# Mutations in an antibody Fv modelled against an HMA domain-containing protein

The target was an HMA domain-containing protein from a candidate division Zixibacteria bacterium.

Target sequence: MKRLKITGMKCPECAQTIKNSLEKVDGVDSALVDLDKDEATIMFEGSGPNDEALITAVKDSGYTADVITPTSKK

Starting Fv, with each chain numbered sequentially: VH: QVQLQQSGPGLVKPSQTLSLTCAISGDSISNTWAGWNWIRQSPSRGLEWLGRILLHKKNGNDYALSVKSRITINPDTSKNQFSLQLNSVTPEDTAVYYCARENASKMNAIDIWGQGTLVTVSS VL: DIQMTQSPSSLSASVGDRVTITCRASQTVSKFLAWYQQKPGKAPKLLIYAASSLQSGVPSRFSGSGSGTDFTLTISSLQPEDFATYYCQQGFDDTTFGQGTKVEIK

Predicted structure:
């Protein structure tokens, strides 16, 4: 899975909009958008979605995403 | 339609606590896309954001660094109101204070403002 | 803390003039940028949100542009009721305002 830091997301409806946009990206099985953590978690199988495609999908919905370096934290 | 009505004293002595209340009509404080803000304005510093609460986000209170040690913003959902407390005030806290609604669907723009309350900090 | 710097601080203009006000953020605010009009003794009024979206009830002579750090408010043909002070605001992380631009009658 991949994790994104989302900036500007402050409501559940904002989170749903971002989820919908991310789930349209090739290679994404599902997205979990966590309003409390300002994060999205991207679930996939195989090599997964392109990072730039994920960032673009969030940007096109009006928000900003940065890919979080994979860690064991949080 | 949506209105923010402010109340509270306009004169506060130095070292005391400034307390203001904002009553919301035509909207709910529990509105999932709204942030509830306090903003002040003075000739020397212009418009200065003090803080916000987001009721639908864990730890959704954010305060400006300049006042973070002295400020509290509390909701009262039963009265559809929110309040400002600013402790240990000095004459530099003299300003017009506004409560305001932040709208997440407008990329966090402030779309509704209270009428403003002039608070003077003086002996 | 994101600083917002407006330019100019004041300007004099005549009715019918095209007026341009700029706002620069110290770091990216994406499109989380709004513009406000304020007249003496009144609360600010939202004009533009999301950098370029016109608030309901605001005349179409007002327009906004920009993304990231550099933003512009334009009044295409200044009217008598447009003499006021204008503020930009970012809402990207916290909220901060520009110092204001006073538009005066020439």
């Amino acid at each position: 899975m991949k994790r994104l830091k989302i900036t500007g997301m402050k409501c559940p409806e904002c989170a749903q909009t971002i989820k919908n946009s991310l789930e349209k990206v090739d290679g994404v099985d599902s997205a979990l958008v966590d309003l409390d953590k300002d994060e999205a978690t991207i679930m996939f199988e195989g090599s997964g979605p392109n990072d730039e495609a994920l960032i673009t999908a969030v940007k096109d919905s009006g928000y900003t995403a940065d890919v979080i370096t994979p860690t064991s934290k949080k | 339609q949506v209105q923010l009505q402010q109340s509270g004293p306009g004169l506060v002595k130095p070292s005391q606590t400034l307390s203001l209340t904002c009553a919301i009509s035509g909207d709910s404080i529990s509105n999932t896309w709204a942030g509830w803000n306090w903003i002040r304005q003075s000739p020397s510093r212009g418009l200065e954001w003090l803080g916000r609460i987001l009721l639908h986000k864990k730890n959704g209170n954010d305060y400006a660094l300049s006042v973070k040690s002295r400020i509290t913003i509390n909701p009262d959902t039963s009265k559809n109101q929110f309040s400002l407390q600013l402790n240990s005030v000095t004459p530099e806290d003299t300003a017009v204070y506004y409560c305001a609604r932040e709208n997440a669907s407008k990329m966090n723009a402030i779309d509704i403002w209270g009428q403003g309350t002039l608070v003077t900090v003086s002996s | 803390d994101i600083q917002m710097t407006q330019s100019p601080s004041s300007l004099s203009a005549s009715v019918g003039d095209r007026v341009t006000i700029t706002c620069r953020a110290s770091q990216t605010v994406s499109k989380f940028l709004a513009w406000y009009q304020q007249k003496p003794g009144k609360a600010p009024k939202l004009l533009i949100y999301a950098a370029s979206s016109l608030q309901s009830g605001v005349p179409s002579r007002f327009s906004g542009s920009g993304s990231g750090t550099d933003f512009t408010l334009t009044i295409s043909s200044l009217q008598p009721e447009d003499f006021a002070t204008y503020y930009c605001q970012q809402g990207f992380d916290d909220t901060t305002f520009g110092q204001g631009t006073k538009v005066e009658i020439k």

Every structure and outcome described here was computed, and none was measured in the laboratory.

## Step 1: heavy Lys106Leu + light Phe32Leu

Leucine replaced both heavy Lys106 in CDR-H3 and light Phe32 in CDR-L1. Neither original residue had assignable contacts, since the starting Fv could not be placed reliably on the target. The double mutant ranked better and became the parent sequence. Light Leu32 lay against target Gly8 and Tyr63, whereas heavy Leu106 found no consistent partner. A compact hydrophobic side chain may suit these target loops, but the two mutations could not be credited separately.

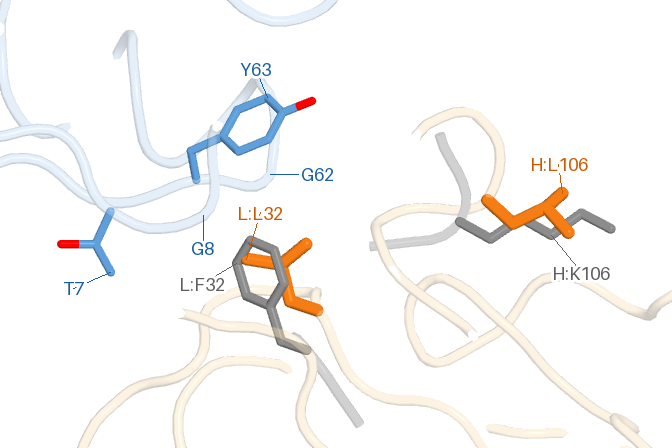
Light Phe32Leu + heavy Lys106Leu, shown with target Thr7, Gly8, Gly62 and Tyr63; in close-ups the old side chain is gray, the new one orange and the target's residues blue. Only one of the repeated predictions is pictured each time, with dashes for its possible hydrogen bonds; the description keeps to bonds found in a majority of the models.

## Step 2: heavy Ala34Leu

Heavy Ala34 in CDR-H1, which had no persistent contact with the target, was enlarged to leucine. The calculation favored the mutation, and it was carried forward. Leu34 made no lasting contact either, and light Leu32 lost its packing on target Tyr63, so the contacts did not explain the gain.

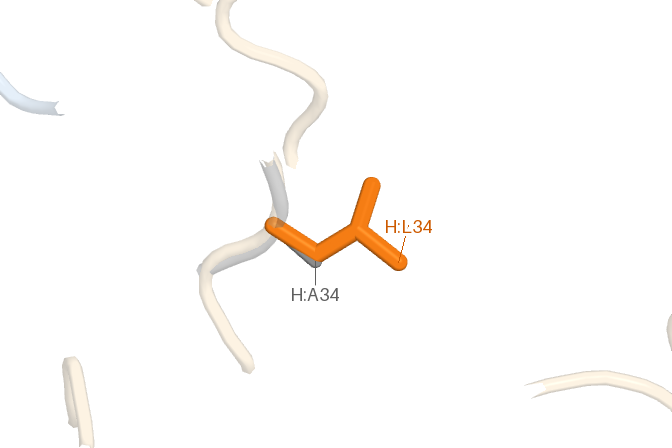
Heavy Ala34Leu, with no target residue near enough to be drawn.

## Step 3: light Gly91Pro

Proline was substituted for light Gly91 in CDR-L3, whose backbone hydrogen-bonded to target Lys10. This variant ranked far worse, and the parent sequence was kept. No reliable binding geometry emerged. Proline restricts the backbone and lacks an amide hydrogen, so it may have prevented a loop conformation that glycine allowed.

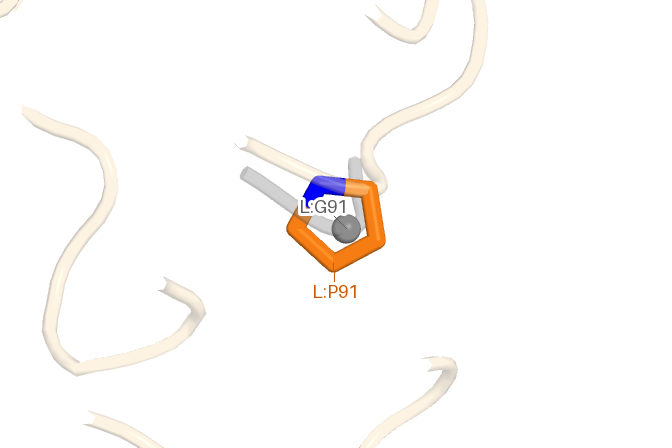
Light Gly91Pro, with no target residue within drawing range.

## Step 4: heavy Met107Arg

Heavy Met107 in CDR-H3 rested on target Gly62 and Tyr63 and was changed to arginine. The mutation was disfavored and dropped. Arg107 hydrogen-bonded to the backbone of target Ser61 in place of that packing, while light Phe92 and Asp93 gained backbone hydrogen bonds to target Gly8 and Lys10, respectively. Light Ser30, however, lost its bonds to the backbone of target Lys59 and Tyr63, along with its packing on Tyr63. The new polar contacts apparently did not compensate for a looser fit around the tyrosine.

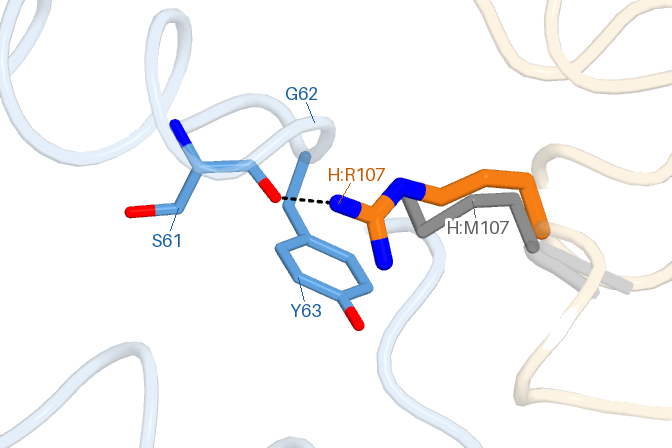
Heavy Met107Arg beside target Ser61, Gly62 and Tyr63.

## Step 5: heavy Arg52Pro

Heavy Arg52 in CDR-H2, whose positive charge lay close to that of target Lys10, became proline. The design ranked far worse and was discarded. The model no longer settled on a complex. Any relief of charge repulsion was probably outweighed by distortion of the backbone or by loss of the arginine's structural support.

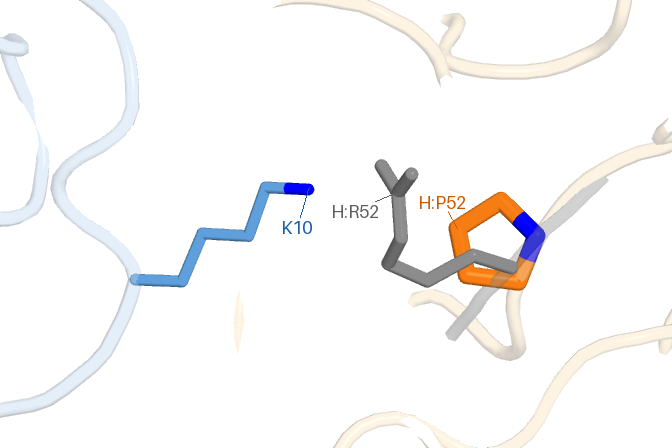
Heavy Arg52Pro laid onto the pose of the parent sequence, with target Lys10.

## Step 6: light Phe92Tyr

This mutation added a hydroxyl to light Phe92 in CDR-L3, which packed against target strand residues Thr7 and Thr64 and hydrogen-bonded through its backbone to Lys10. Tyrosine ranked worse, so the parent sequence stood. Tyr92 kept the packing and bonded to target Thr64, while its backbone paired with that of Gly8; light Asp93 now made a backbone bond to Lys10. As in step 4, light Ser30 lost its bonds to target Lys59 and Tyr63 and its packing on Tyr63. The larger side chain may have pushed CDR-L1 out of position.

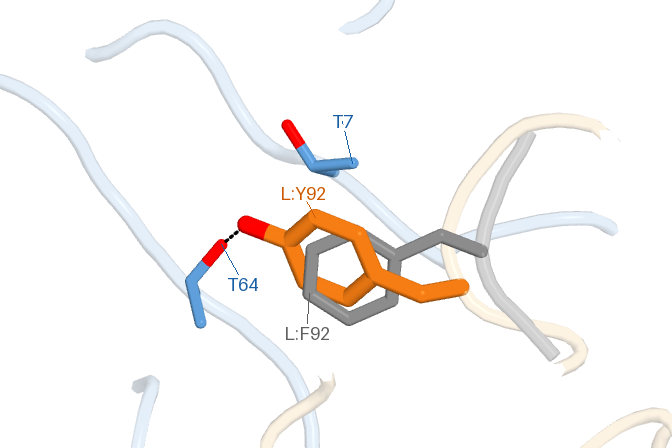
Light Phe92Tyr with target Thr7 and Thr64.

## Step 7: heavy Thr32Ser + light Leu32Arg

Heavy Thr32 in CDR-H1, which contacted target Pro12, was shortened to serine. Alongside it, arginine replaced light Leu32, then only grazing target Thr7, Gly8, Gly62 and Tyr63. The pair was strongly disfavored and was not retained. The Fv had no dependable placement. A long, charged side chain may fit poorly among those uncharged target residues, although the methyl group lost from threonine could also have mattered.

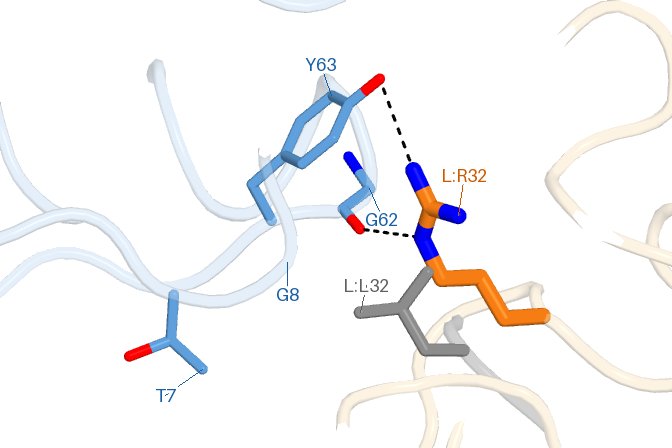
Light Leu32Arg with target Thr7, Gly8, Gly62 and Tyr63.

## Step 8: heavy Leu54Ile

Heavy Leu54 in CDR-H2 lay along target Lys10 and was exchanged for its isomer, isoleucine. The variant ranked far below the parent sequence and was set aside. Its orientation on the target was uncertain. Since size and hydrophobicity hardly changed, branching nearer the backbone probably disturbed the loop or its fit against the lysine's aliphatic stem.

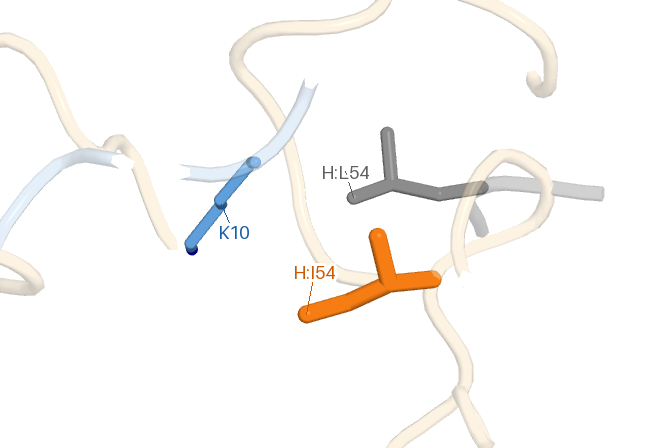
Heavy Leu54Ile next to target Lys10.

## Step 9: heavy Thr32Leu

Heavy Thr32, packed against Pro12 in a target helix, was this time changed to leucine alone. The calculation strongly disfavored it, leaving the parent sequence in place. No credible complex was obtained. Leucine may have been too bulky, and it also lacks threonine's hydroxyl and β-branched shape.

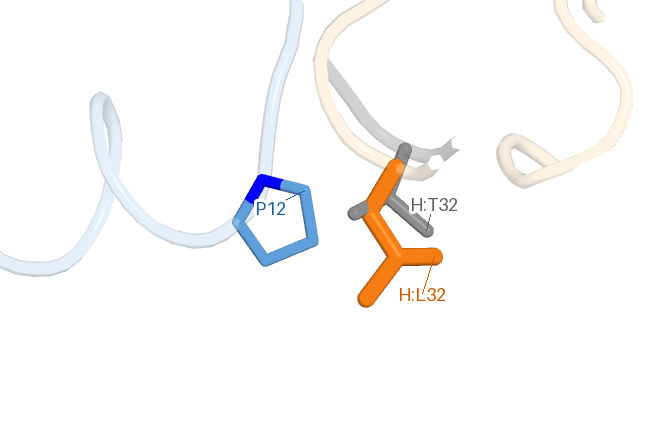
Heavy Thr32Leu next to target Pro12.

## Step 10: light Ser30Met

Methionine replaced light Ser30 in CDR-L1, which hydrogen-bonded to the backbone of target Lys59, Gly62 and Tyr63 and also packed on Tyr63. The mutant ranked far worse and was not pursued. It could not be positioned with confidence. A small hydroxyl can nestle against exposed backbone at the end of a helix, which a long, nonpolar side chain presumably could not imitate.

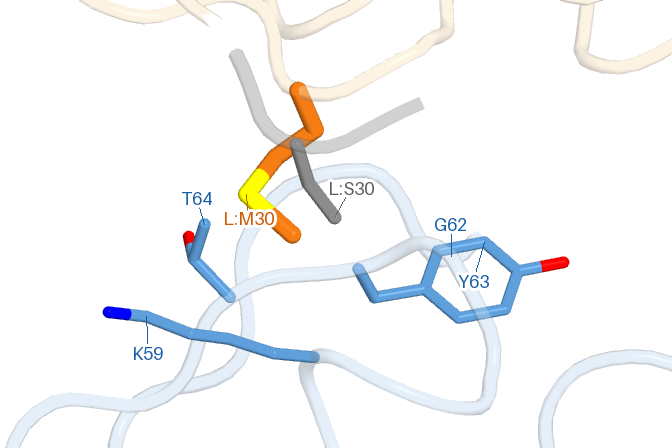
Light Ser30Met with target Lys59, Gly62, Tyr63 and Thr64.

## Step 11: light Phe92Gly

Glycine removed the side chain of light Phe92, the ring resting on target Thr7 and Thr64. This design ranked far better and became the new parent sequence. Gly92 kept the backbone hydrogen bond to target Lys10, although light Gly91 lost its own and heavy Asn108 stopped packing on that lysine. CDR-L1 gained contacts: light Ser30 packed on target Gly62, light Lys31 formed a backbone-to-backbone bond with it, and light Leu32 again met Tyr63. Together with the tyrosine result, this suggested that bulk at position 92 had kept CDR-L1 from seating fully.

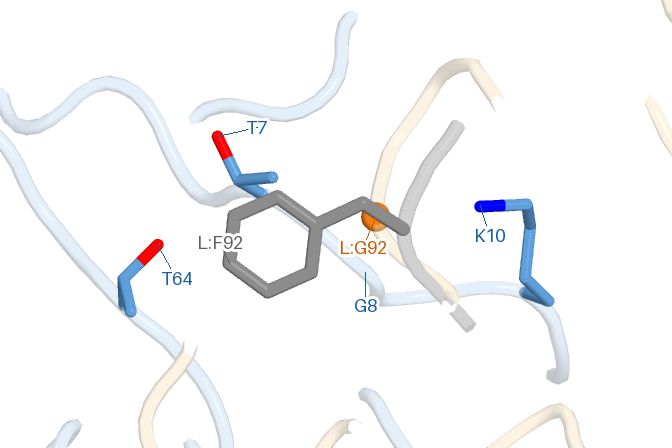
Light Phe92Gly with target Thr7, Gly8, Lys10 and Thr64.

## Step 12: light Leu32Pro

Light Leu32, now lying against target Gly8 and Tyr63, was mutated to proline. The ranking fell steeply, so leucine stayed. The prediction gave no trustworthy arrangement of the complex. Proline probably shortened the hydrophobic reach and constrained the backbone beside the contacts of light Ser30 and Lys31.

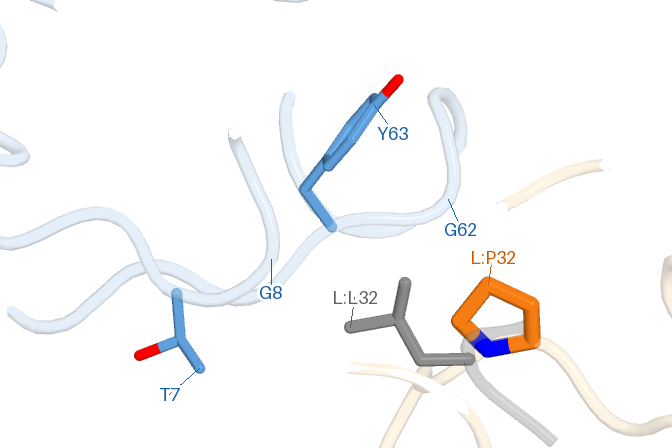
Light Leu32Pro with target Thr7, Gly8, Gly62 and Tyr63.

## Step 13: heavy Asn108Arg

Arginine was introduced at heavy Asn108 in CDR-H3, which hydrogen-bonded to the backbone of target Gly8. The mutation was heavily disfavored and was left out. The binding mode became undefined. Arginine was likely too long to reproduce the bond, and would have brought positive charge near target Lys10.

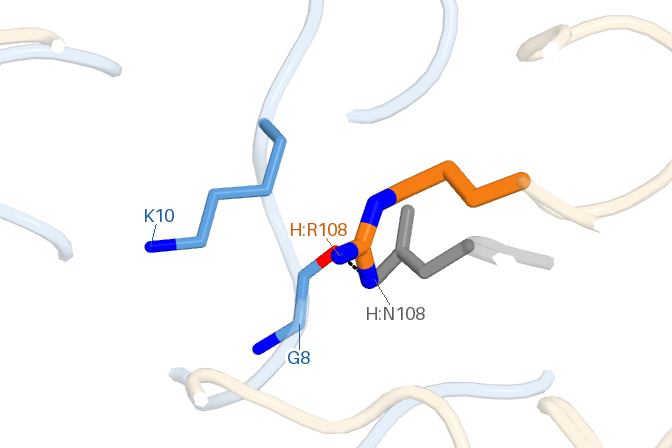
Heavy Asn108Arg with target Gly8 and Lys10.

## Step 14: heavy Trp33Phe + light Asp93Asn

Heavy Trp33 in CDR-H1, which packed on target Cys11 and Glu13, became phenylalanine, and light Asp93 in CDR-L3 became asparagine. The aspartate had formed a salt bridge with target Lys5, touched Thr7, bonded to the Gly8 backbone and sat near the like-charged Asp38. The ranking was essentially unchanged, and the parent sequence was retained. Phe33 preserved the tryptophan's packing, and Asn93 kept the Thr7 and Gly8 contacts. Losing both an attraction and a repulsion may have balanced out, though opposing effects of the two mutations could not be excluded.

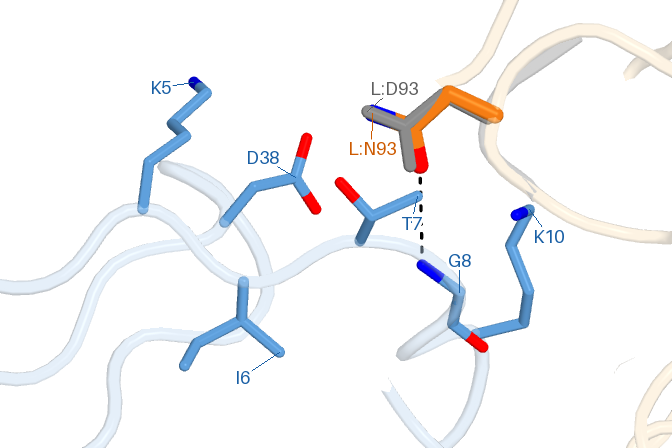
Light Asp93Asn with target Lys5, Ile6, Thr7, Gly8, Lys10 and Asp38.

## Step 15: light Ser30Glu

Light Ser30, bonded to the backbone of target Lys59, Gly62 and Tyr63 and packed on the latter two, was changed to glutamate. The variant ranked worse and was not adopted. Glu30 formed a salt bridge with target Lys59 and packed against Lys59, Gly62, Tyr63 and Thor64's strand, but the backbone hydrogen bonds were gone. As with methionine, a longer side chain appeared unable to replace serine's close polar fit.

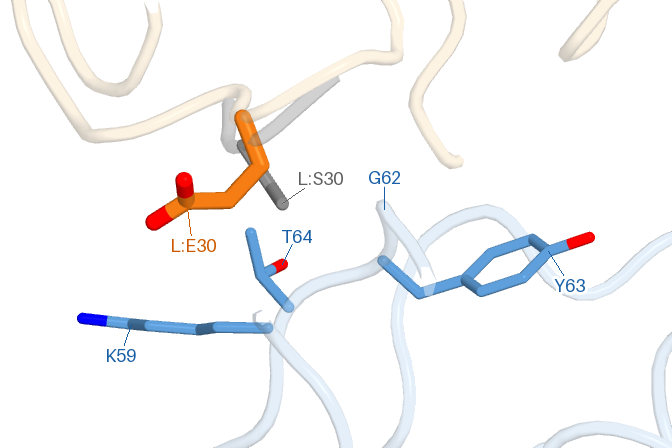
Light Ser30Glu with target Lys59, Gly62, Tyr63 and Thr64.

## The final design

The best design came from step 11 and carried heavy Ala34Leu + heavy Lys106Leu + light Phe32Leu + light Phe92Gly. It ranked far better than the starting Fv, and its interface was predicted with confidence.

Final sequence: VH: QVQLQQSGPGLVKPSQTLSLTCAISGDSISNTWLGWNWIRQSPSRGLEWLGRILLHKKNGNDYALSVKSRITINPDTSKNQFSLQLNSVTPEDTAVYYCARENASLMNAIDIWGQGTLVTVSS VL: DIQMTQSPSSLSASVGDRVTITCRASQTVSKLLAWYQQKPGKAPKLLIYAASSLQSGVPSRFSGSGSGTDFTLTISSLQPEDFATYYCQQGGDDTTFGQGTKVEIK

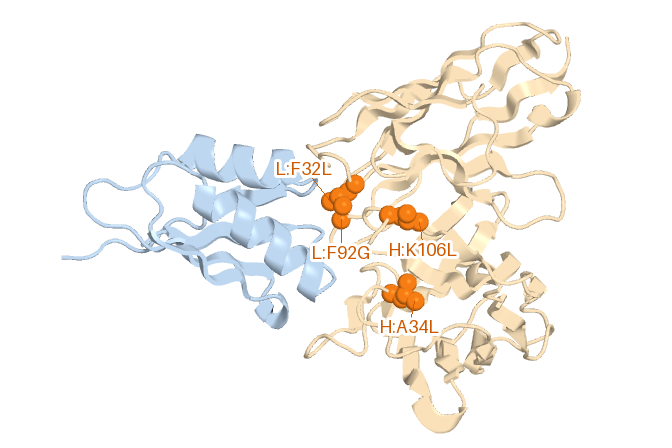
The whole final complex, with the target pale blue, the binder pale orange and the side chains that differ from the start as orange spheres.

## What the predictions favored on this target

The predictions favored a close fit to two target loops, one bearing Gly8 and Lys10, the other Gly62 and Tyr63. The second was best met by a small hydroxyl at light 30, backbone bonding from light Lys31, and hydrophobic side chains at light Leu32 and heavy Met107. Around the first, the preferred residues were asparagine at heavy 108, leucine at heavy 54 and glycine at light 91 and 92. Heavy Thr32 suited target Pro12, while either aromatic residue at heavy 33 and either aspartate or asparagine at light 93 appeared acceptable when changed together. Heavy His56, Lys57 and Lys58 added contacts to target Lys10, Asp38 and Asp36, respectively, but were never varied.

The calculation disfavored proline at all three positions tried, arginine at heavy 107 or 108, aromatic bulk at light 92 and long side chains at light 30. New hydrogen bonds or salt bridges did not improve the ranking when they came at the expense of light Ser30's bonds to the target backbone.